Student: The target is a gammaproteobacterial cytochrome C: MKKQTLLGTLLGLSLLSSATVAHIEQSEPLQSLRQSYFALLGMTFGPMGDMVKGKIEWDNALFTTWANDLNHAAQFGVERGFAPGSDKGMTRAKPNIWSNMDDFQSKLDNFRAAAANLADIAAEGDPAASREQFVATGGTCKACHDEYKSKDYLY
The starting design is a 91-residue minibinder: QDYSDFPFGDIIAFLDYFSKNSDDPDKAKKFDYLARDFKNFASQFVDVSKLDTTFDENNPKLRGMYKFAKDGLLDFLEDMFGGDDFFKNMQ

Structure prediction before any mutation:
């Protein structure tokens, strides 16, 4: 059958890779997803923080560009990076994240909502409103970090 | 989802640039890892062979992201993911 042949070809390629590489790919891609997600958050949120603090001169168009980039980065499916078994080794994520995914998802949803609102407010061009929502967005980041990032794990 | 407006190509470009132009061989190696890791991440969302990876250090839209990646990203990732041991496991 054409569909089975196509699936068999794709699964065959995956299985051929999976016999040796699936264990490594599963671990490394999930860790890579977590790392890249938070790297993106840092690279978008950080510059906005510098502008809010006055380290960079305020520029509404530039702030809006970064707020949109943060919002887009926030929507990446980082949840896939916390699949069962992905807590092995080199993570500062607390083990309770894997046992409490509903609360973790709720905190992610709060962050994503705040980032989307920040992008909307930034586009309106009021720096005071933008600074206020930036601080609120940072609060949602801290809420997740305080609950699910181990300060003692692997430090 | 449409990720065509997200600067995947620009991020790959400046990570690759840092890997080739760092005076510190340890930093150059870390940026090379990050460029390859981020390309793998990006491939889950876009066709990376079609991305424009031309580096423009003077692009004002990327200035903040570029500065953080150059000056802050390695420390941020090491702090987030276990200090110096982070990059040992990416080798």
């Amino acid at each position: 059958m054409k569909k089975q042949t196509l699936l068999g070809t794709l699964l065959g390629l995956s299985l051929l890779s999976s016999a040796t590489v699936a264990h490594i790919e599963q671990s490394e891609p999930l860790q890579s997803l977590r790392q890249s997600y938070f790297a993106l958050l840092g690279m978008t949120f950080g510059p906005m923080g510098d502008m809010v603090k006055g380290k960079i001169e305020w520029d509404n168009a530039l702030f809006t560009t970064w707020a949109n980039d943060l919002n887009h980065a926030a929507q990446f499916g980082v949840e896939r990076g916390f699949a069962p078994g992905s807590d092995k080794g080199m993570t500062r994520a607390k083990p309770n994240i894997w046992s409490n995914m509903d609360d973790f998802q709720s905190k992610l949803d709060n962050f994503r909502a705040a980032a989307a609102n920040l992008a909307d407010i930034a586009a309106e061009g009021d720096p005071a409103a933008s600074r206020e929502q930036f601080v609120a967005t940072g609060g949602t980041c801290k809420a997740c970090h305080d609950e699910y990032k181990s300060k003692d794990y692997l430090y | 989802q449409d990720y065509s407006d997200f600067p995947f190509g620009d991020i790959i470009a400046f990570l690759d640039y840092f890997s080739k132009n760092s005076d510190d061989p340890d930093k150059a190696k870390k940026f090379d890892y990050l460029a390859r890791d981020f390309k793998n991440f990006a491939s889950q969302f876009v066709d990376v062979s079609k991305l424009d990876t031309t580096f423009d250090e003077n692009n004002p839209k990327l200035r903040g992201m570029y500065k953080f990646a150059k000056d802050g990203l390695l420390d941020f990732l090491e702090d987030m993911f276990g200090g110096d041991d982070f990059f040992k496991n990416m080798q």
How does it sit?

Tutor: Three helices and nearby loops cover a mostly helical surface. Binder F6 and F41 meet target L40 and F76, while binder I11, M65 and L73 gather around target M43. All structures and outcomes here are computed rather than measured.

Student: Binder F45, in helix 2, rests on target F76. Is binding lost with F45→Y?

Tutor: No, it's predicted to be preserved. Tyrosine keeps the aromatic contact, and its hydroxyl seems to add little. The starting design remains the parent, our best so far.

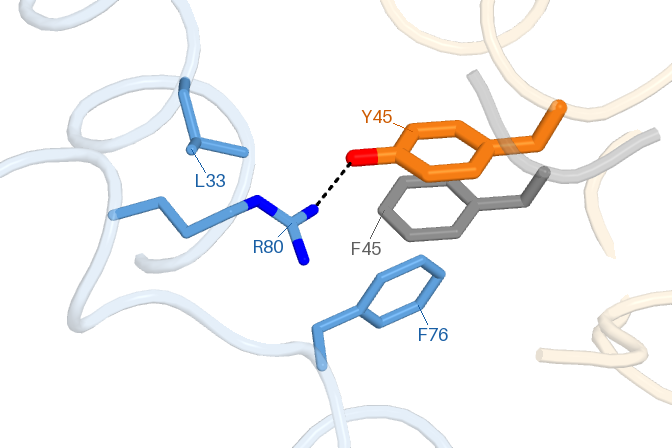
F45→Y near target L33, F76 and R80, with the old side chain gray, the new orange and target residues blue. These views use one predicted model apiece and draw its polar contacts as dashes; the text goes by what most predictions agree on, which may be fewer bonds.

Student: In helix 1, F8 touches target F76; in helix 3, L73 touches target A39 and M43. Does binding get worse or better with F8→Y/L73→F?

Tutor: Most likely neither. The pose shifts, with F73 keeping leucine's partners and Y8 losing steady contact. New packing elsewhere, including binder I11 on target L40, may compensate.

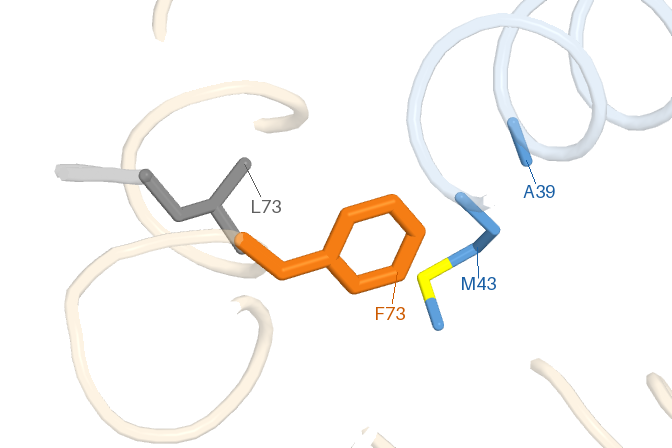
L73→F beside target A39 and M43.

Student: E78, in helix 3, has no lasting target contact. What does E78→L do to the strength of the complex?

Tutor: Nothing notable, as modelled. The binder shifts and L78 hydrogen-bonds to target Y153, but through its backbone, which needs no leucine. Gains and losses elsewhere may cancel.

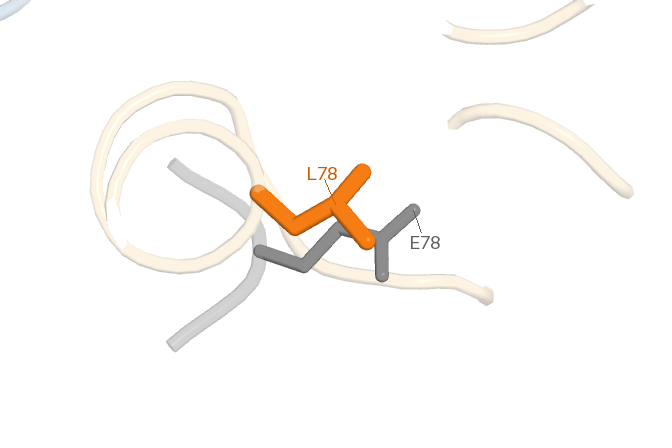
E78→L, with no target residue close enough to draw.

Student: In helix 2, D37 hydrogen-bonds to target S32 and S36, and F45 meets target F76. How does binding shift, if at all, with D37→L/F45→Y?

Tutor: It shifts upward in the prediction, and this mutant becomes the parent. L37 lies against target S32 and Q35, while Y45 adds a hydrogen bond to target R80. Since Y45 alone changes little, leucine probably matters, perhaps by avoiding a partly buried charge, though the two may cooperate.

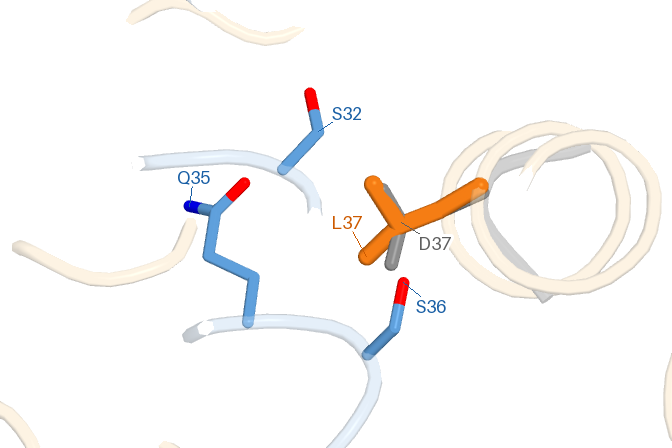
D37→L near target S32, Q35 and S36, with the old binder laid onto the new pose.

Student: Binder loop residue D85 grazes target R92. Is binding lost with D85→P?

Tutor: No, it's expected to hold. Proline settles against R92, apparently too peripheral a contact to matter, and the parent stays.

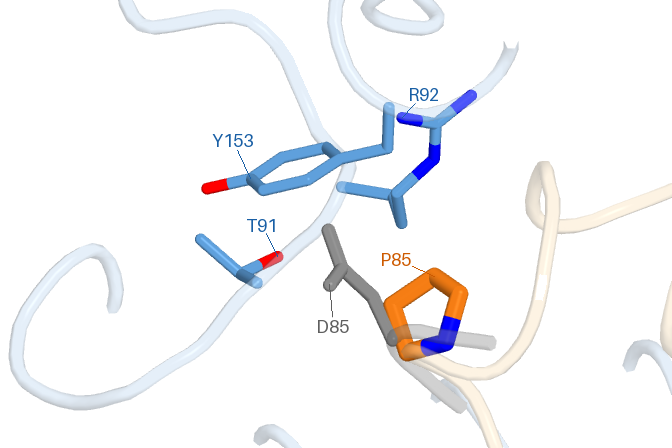
D85→P near target T91, R92 and Y153.

Student: N89, in the same loop, has no steady partner. Is binding worse or better with N89→P?

Tutor: Most likely neither. Proline reaches target Q31, but again extra packing from this loop brings no predicted benefit.

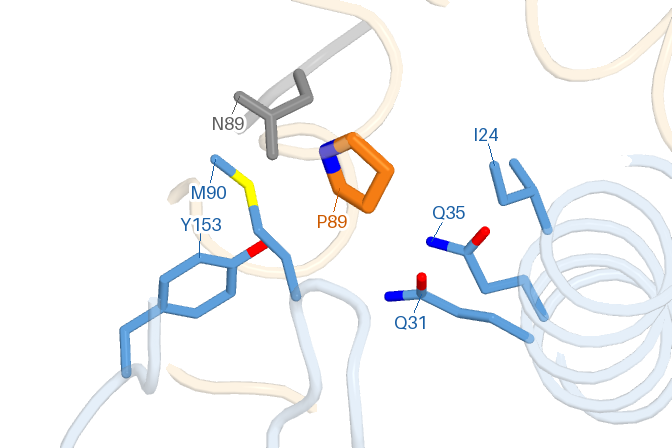
N89→P with nearby target residues including Q31 and Q35.

Student: F81, in helix 3, leans on target F38. What does F81→M do to the complex's strength?

Tutor: Nothing notable is predicted. Methionine keeps that contact, suggesting a flexible hydrophobic chain can replace the ring.

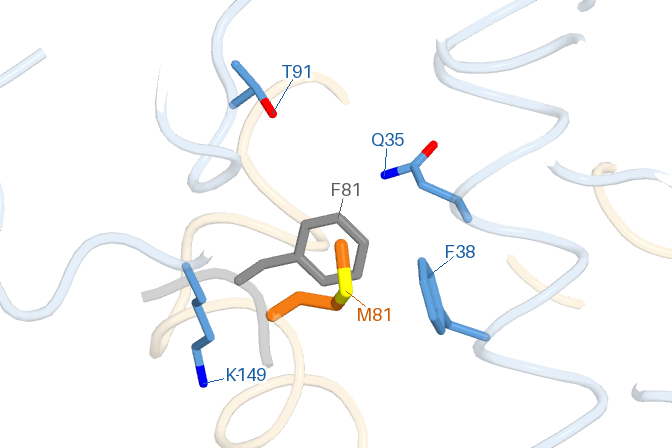
F81→M among target Q35, F38, T91 and K149.

Student: Also in helix 3, F68 covers target G46 and P47, and D79 makes a backbone hydrogen bond to target K149. How does binding shift with F68→V/D79→V?

Tutor: Sharply downward, by prediction. No reliable pose emerges, so the new contacts are unknown. Valine may be too short to cover the surface glycine leaves open, and it suits helices poorly, but neither substitution can be blamed alone.

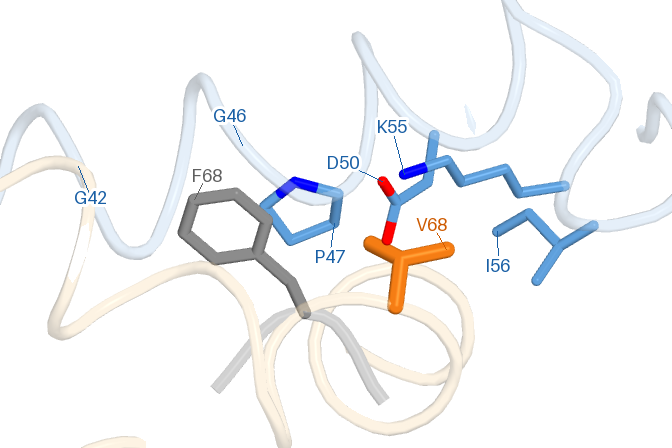
F68→V laid onto the parent's pose, near target G42, G46, P47 and I56.

Student: F41, in helix 2, contacts target L33, S36, L40 and F76. Is binding lost with F41→N?

Tutor: Yes, predicted binding declines. Asparagine retains only S36, probably because a small polar amide cannot fill the hydrophobic patch as the ring does.

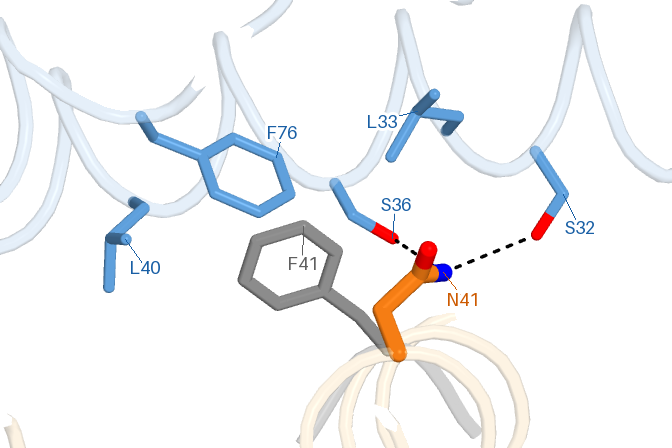
F41→N among target S32, L33, S36, L40 and F76.

Student: The binder's terminal Q1 brushes target Q75, and its L73 now sits on target G42 and M43. Does binding get worse or better with Q1→M/L73→P?

Tutor: Much worse, most likely, and the binder cannot be placed with confidence. Proline lacks a backbone amide hydrogen and could disrupt helix 3, making it the likelier cause, although this mutant doesn't separate the two.

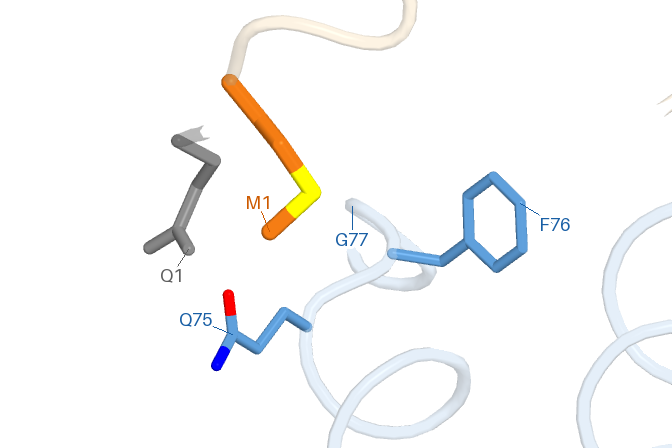
Q1→M near target Q75, F76 and G77.

Student: The binder's own F76, in helix 3, lies on target G42. What does F76→D do to the strength of the complex?

Tutor: Nothing notable in the model. Aspartate only skims target R92 and K149. The pose shifts, and a new salt bridge from binder K67 to target D50 may offset lost packing on target L40 and I56.

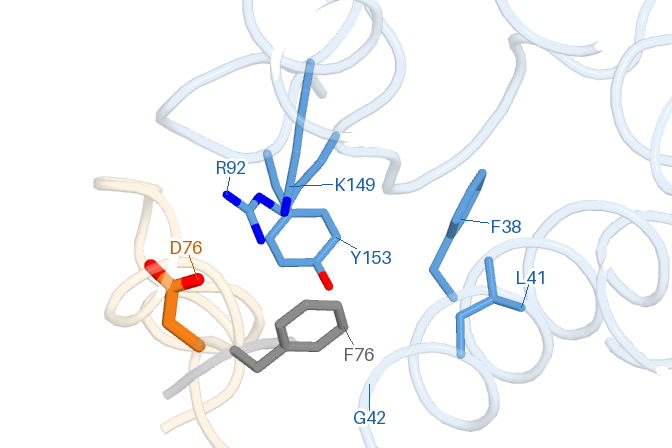
F76→D near target F38, G42, R92 and K149.

Student: Binder loop residue P7 rests against target D69. How does binding shift, if at all, with P7→H?

Tutor: It's predicted to shift downward. Histidine hardly reaches D69. Its bulkier ring may fit this loop poorly, but the contacts don't settle the cause.

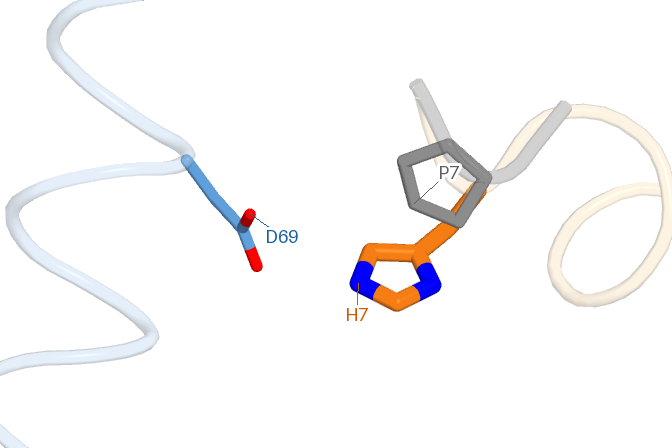
P7→H beside target D69, with the old binder laid onto the new pose.

Student: G64, in helix 3, lightly touches target P47 and W66. Is binding lost with G64→L?

Tutor: Yes, computed binding declines, even though leucine reaches target I56, L62 and W66. Perhaps the added bulk keeps the helix from seating comfortably.

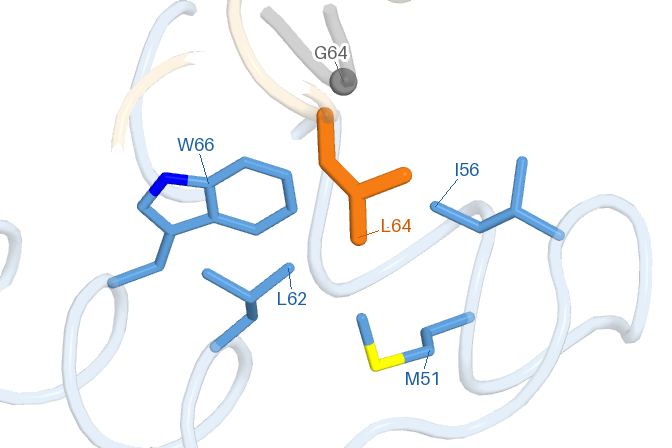
G64→L among target M51, I56, L62 and W66.

Student: Binder F38, in helix 2, meets target L40. Can you tell me whether binding gets worse or better with F38→I?

Tutor: Much better, most likely, and this becomes the parent. Isoleucine touches both S36 and L40 on the target. The pose shifts, bringing binder Y3 onto target H72 and binder F6 onto target T44 and D69. A smaller hydrophobic side chain may let the surfaces fit more closely.

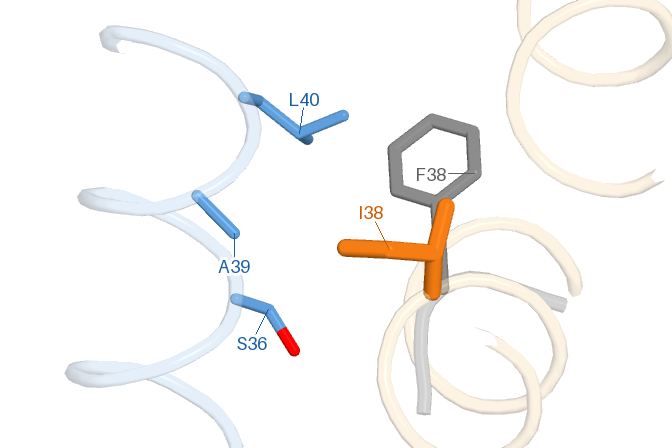
F38→I beside target S36, A39 and L40.

Student: F14, in helix 1, now scarcely reaches target M43. What does F14→V do to the complex?

Tutor: Strengthens it, as predicted, so V14 is carried forward. Valine nestles against M43, and the pose moves again. Binder K67 gains target K55 and I56, while the recent Y3 contact with H72 and F6 contact with T44 disappear. The compact side chain plausibly fits better beside methionine.

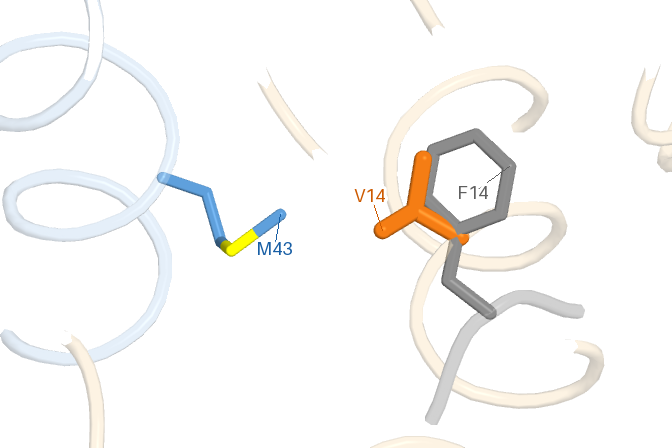
F14→V beside target M43.

Student: Binder P7 still touches target D69. How does binding shift with P7→D?

Tutor: It doesn't shift appreciably in the prediction. Aspartate has no steady partner, so losing the D69 contact probably doesn't explain histidine's result by itself, though the parents differ.

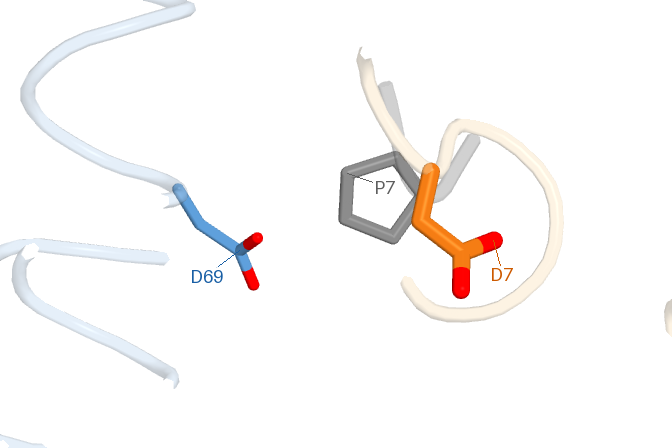
P7→D near target D69.

Student: Binder loop residue Y3 lies against target Q75 and F76 and hydrogen-bonds to the Q75 backbone. Is binding lost with Y3→L?

Tutor: No, modelled binding is preserved. Leucine keeps both packing partners without the hydrogen bond, suggesting that bond is dispensable. The parent stays.

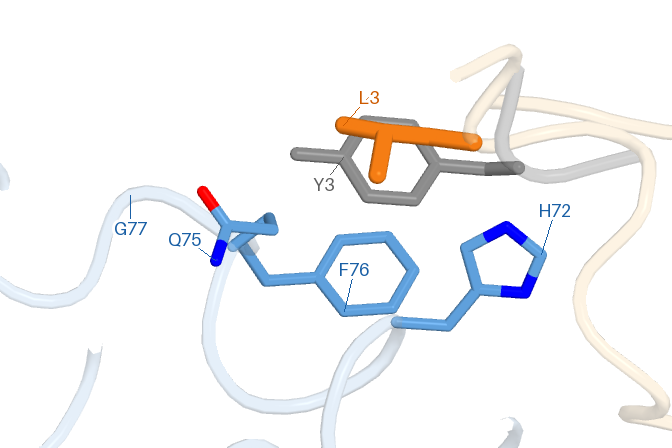
Y3→L near target H72, Q75, F76 and G77.

Student: Which design ranks best overall?

Tutor: The one carrying F14→V/D37→L/F38→I/F45→Y, predicted to bind far better than the start, with a confidently modelled interface: QDYSDFPFGDIIAVLDYFSKNSDDPDKAKKFDYLARLIKNFASQYVDVSKLDTTFDENNPKLRGMYKFAKDGLLDFLEDMFGGDDFFKNMQ

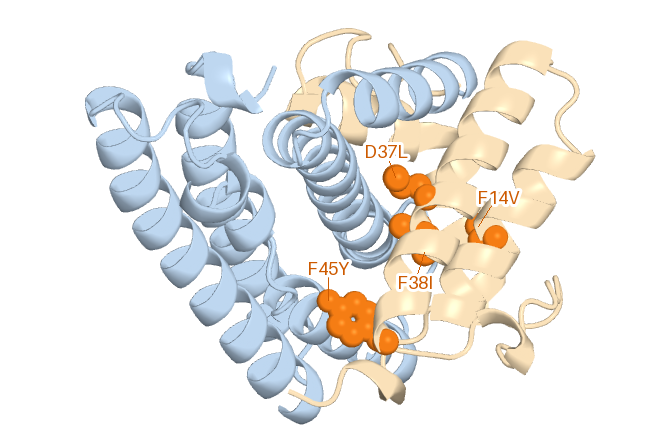
The final complex, with the target pale blue, the binder pale orange and side chains that differ from the start as orange spheres.

Student: What does this target want from a binder?

Tutor: The predictions favor hydrophobic side chains sized to fit. On helix 2, that means aromatic F41 against target L33, L40 and F76, with aliphatic L37 and I38 along the target stretch from S32 to L40. Binder F6, F8 and Y45 also surround target F76. Against target M43, compact V14 is favored over phenylalanine. On helix 3, F68 and L73 cover the surface around target G42 and look worth keeping, though that evidence comes from paired substitutions. Binder positions 3, 76, 78, 81, 85 and 89 tolerate the replacements tried.

The predictions disfavor a small polar residue at binder position 41, leucine's bulk at 64, histidine at 7, and the pairs that put proline or valines into helix 3.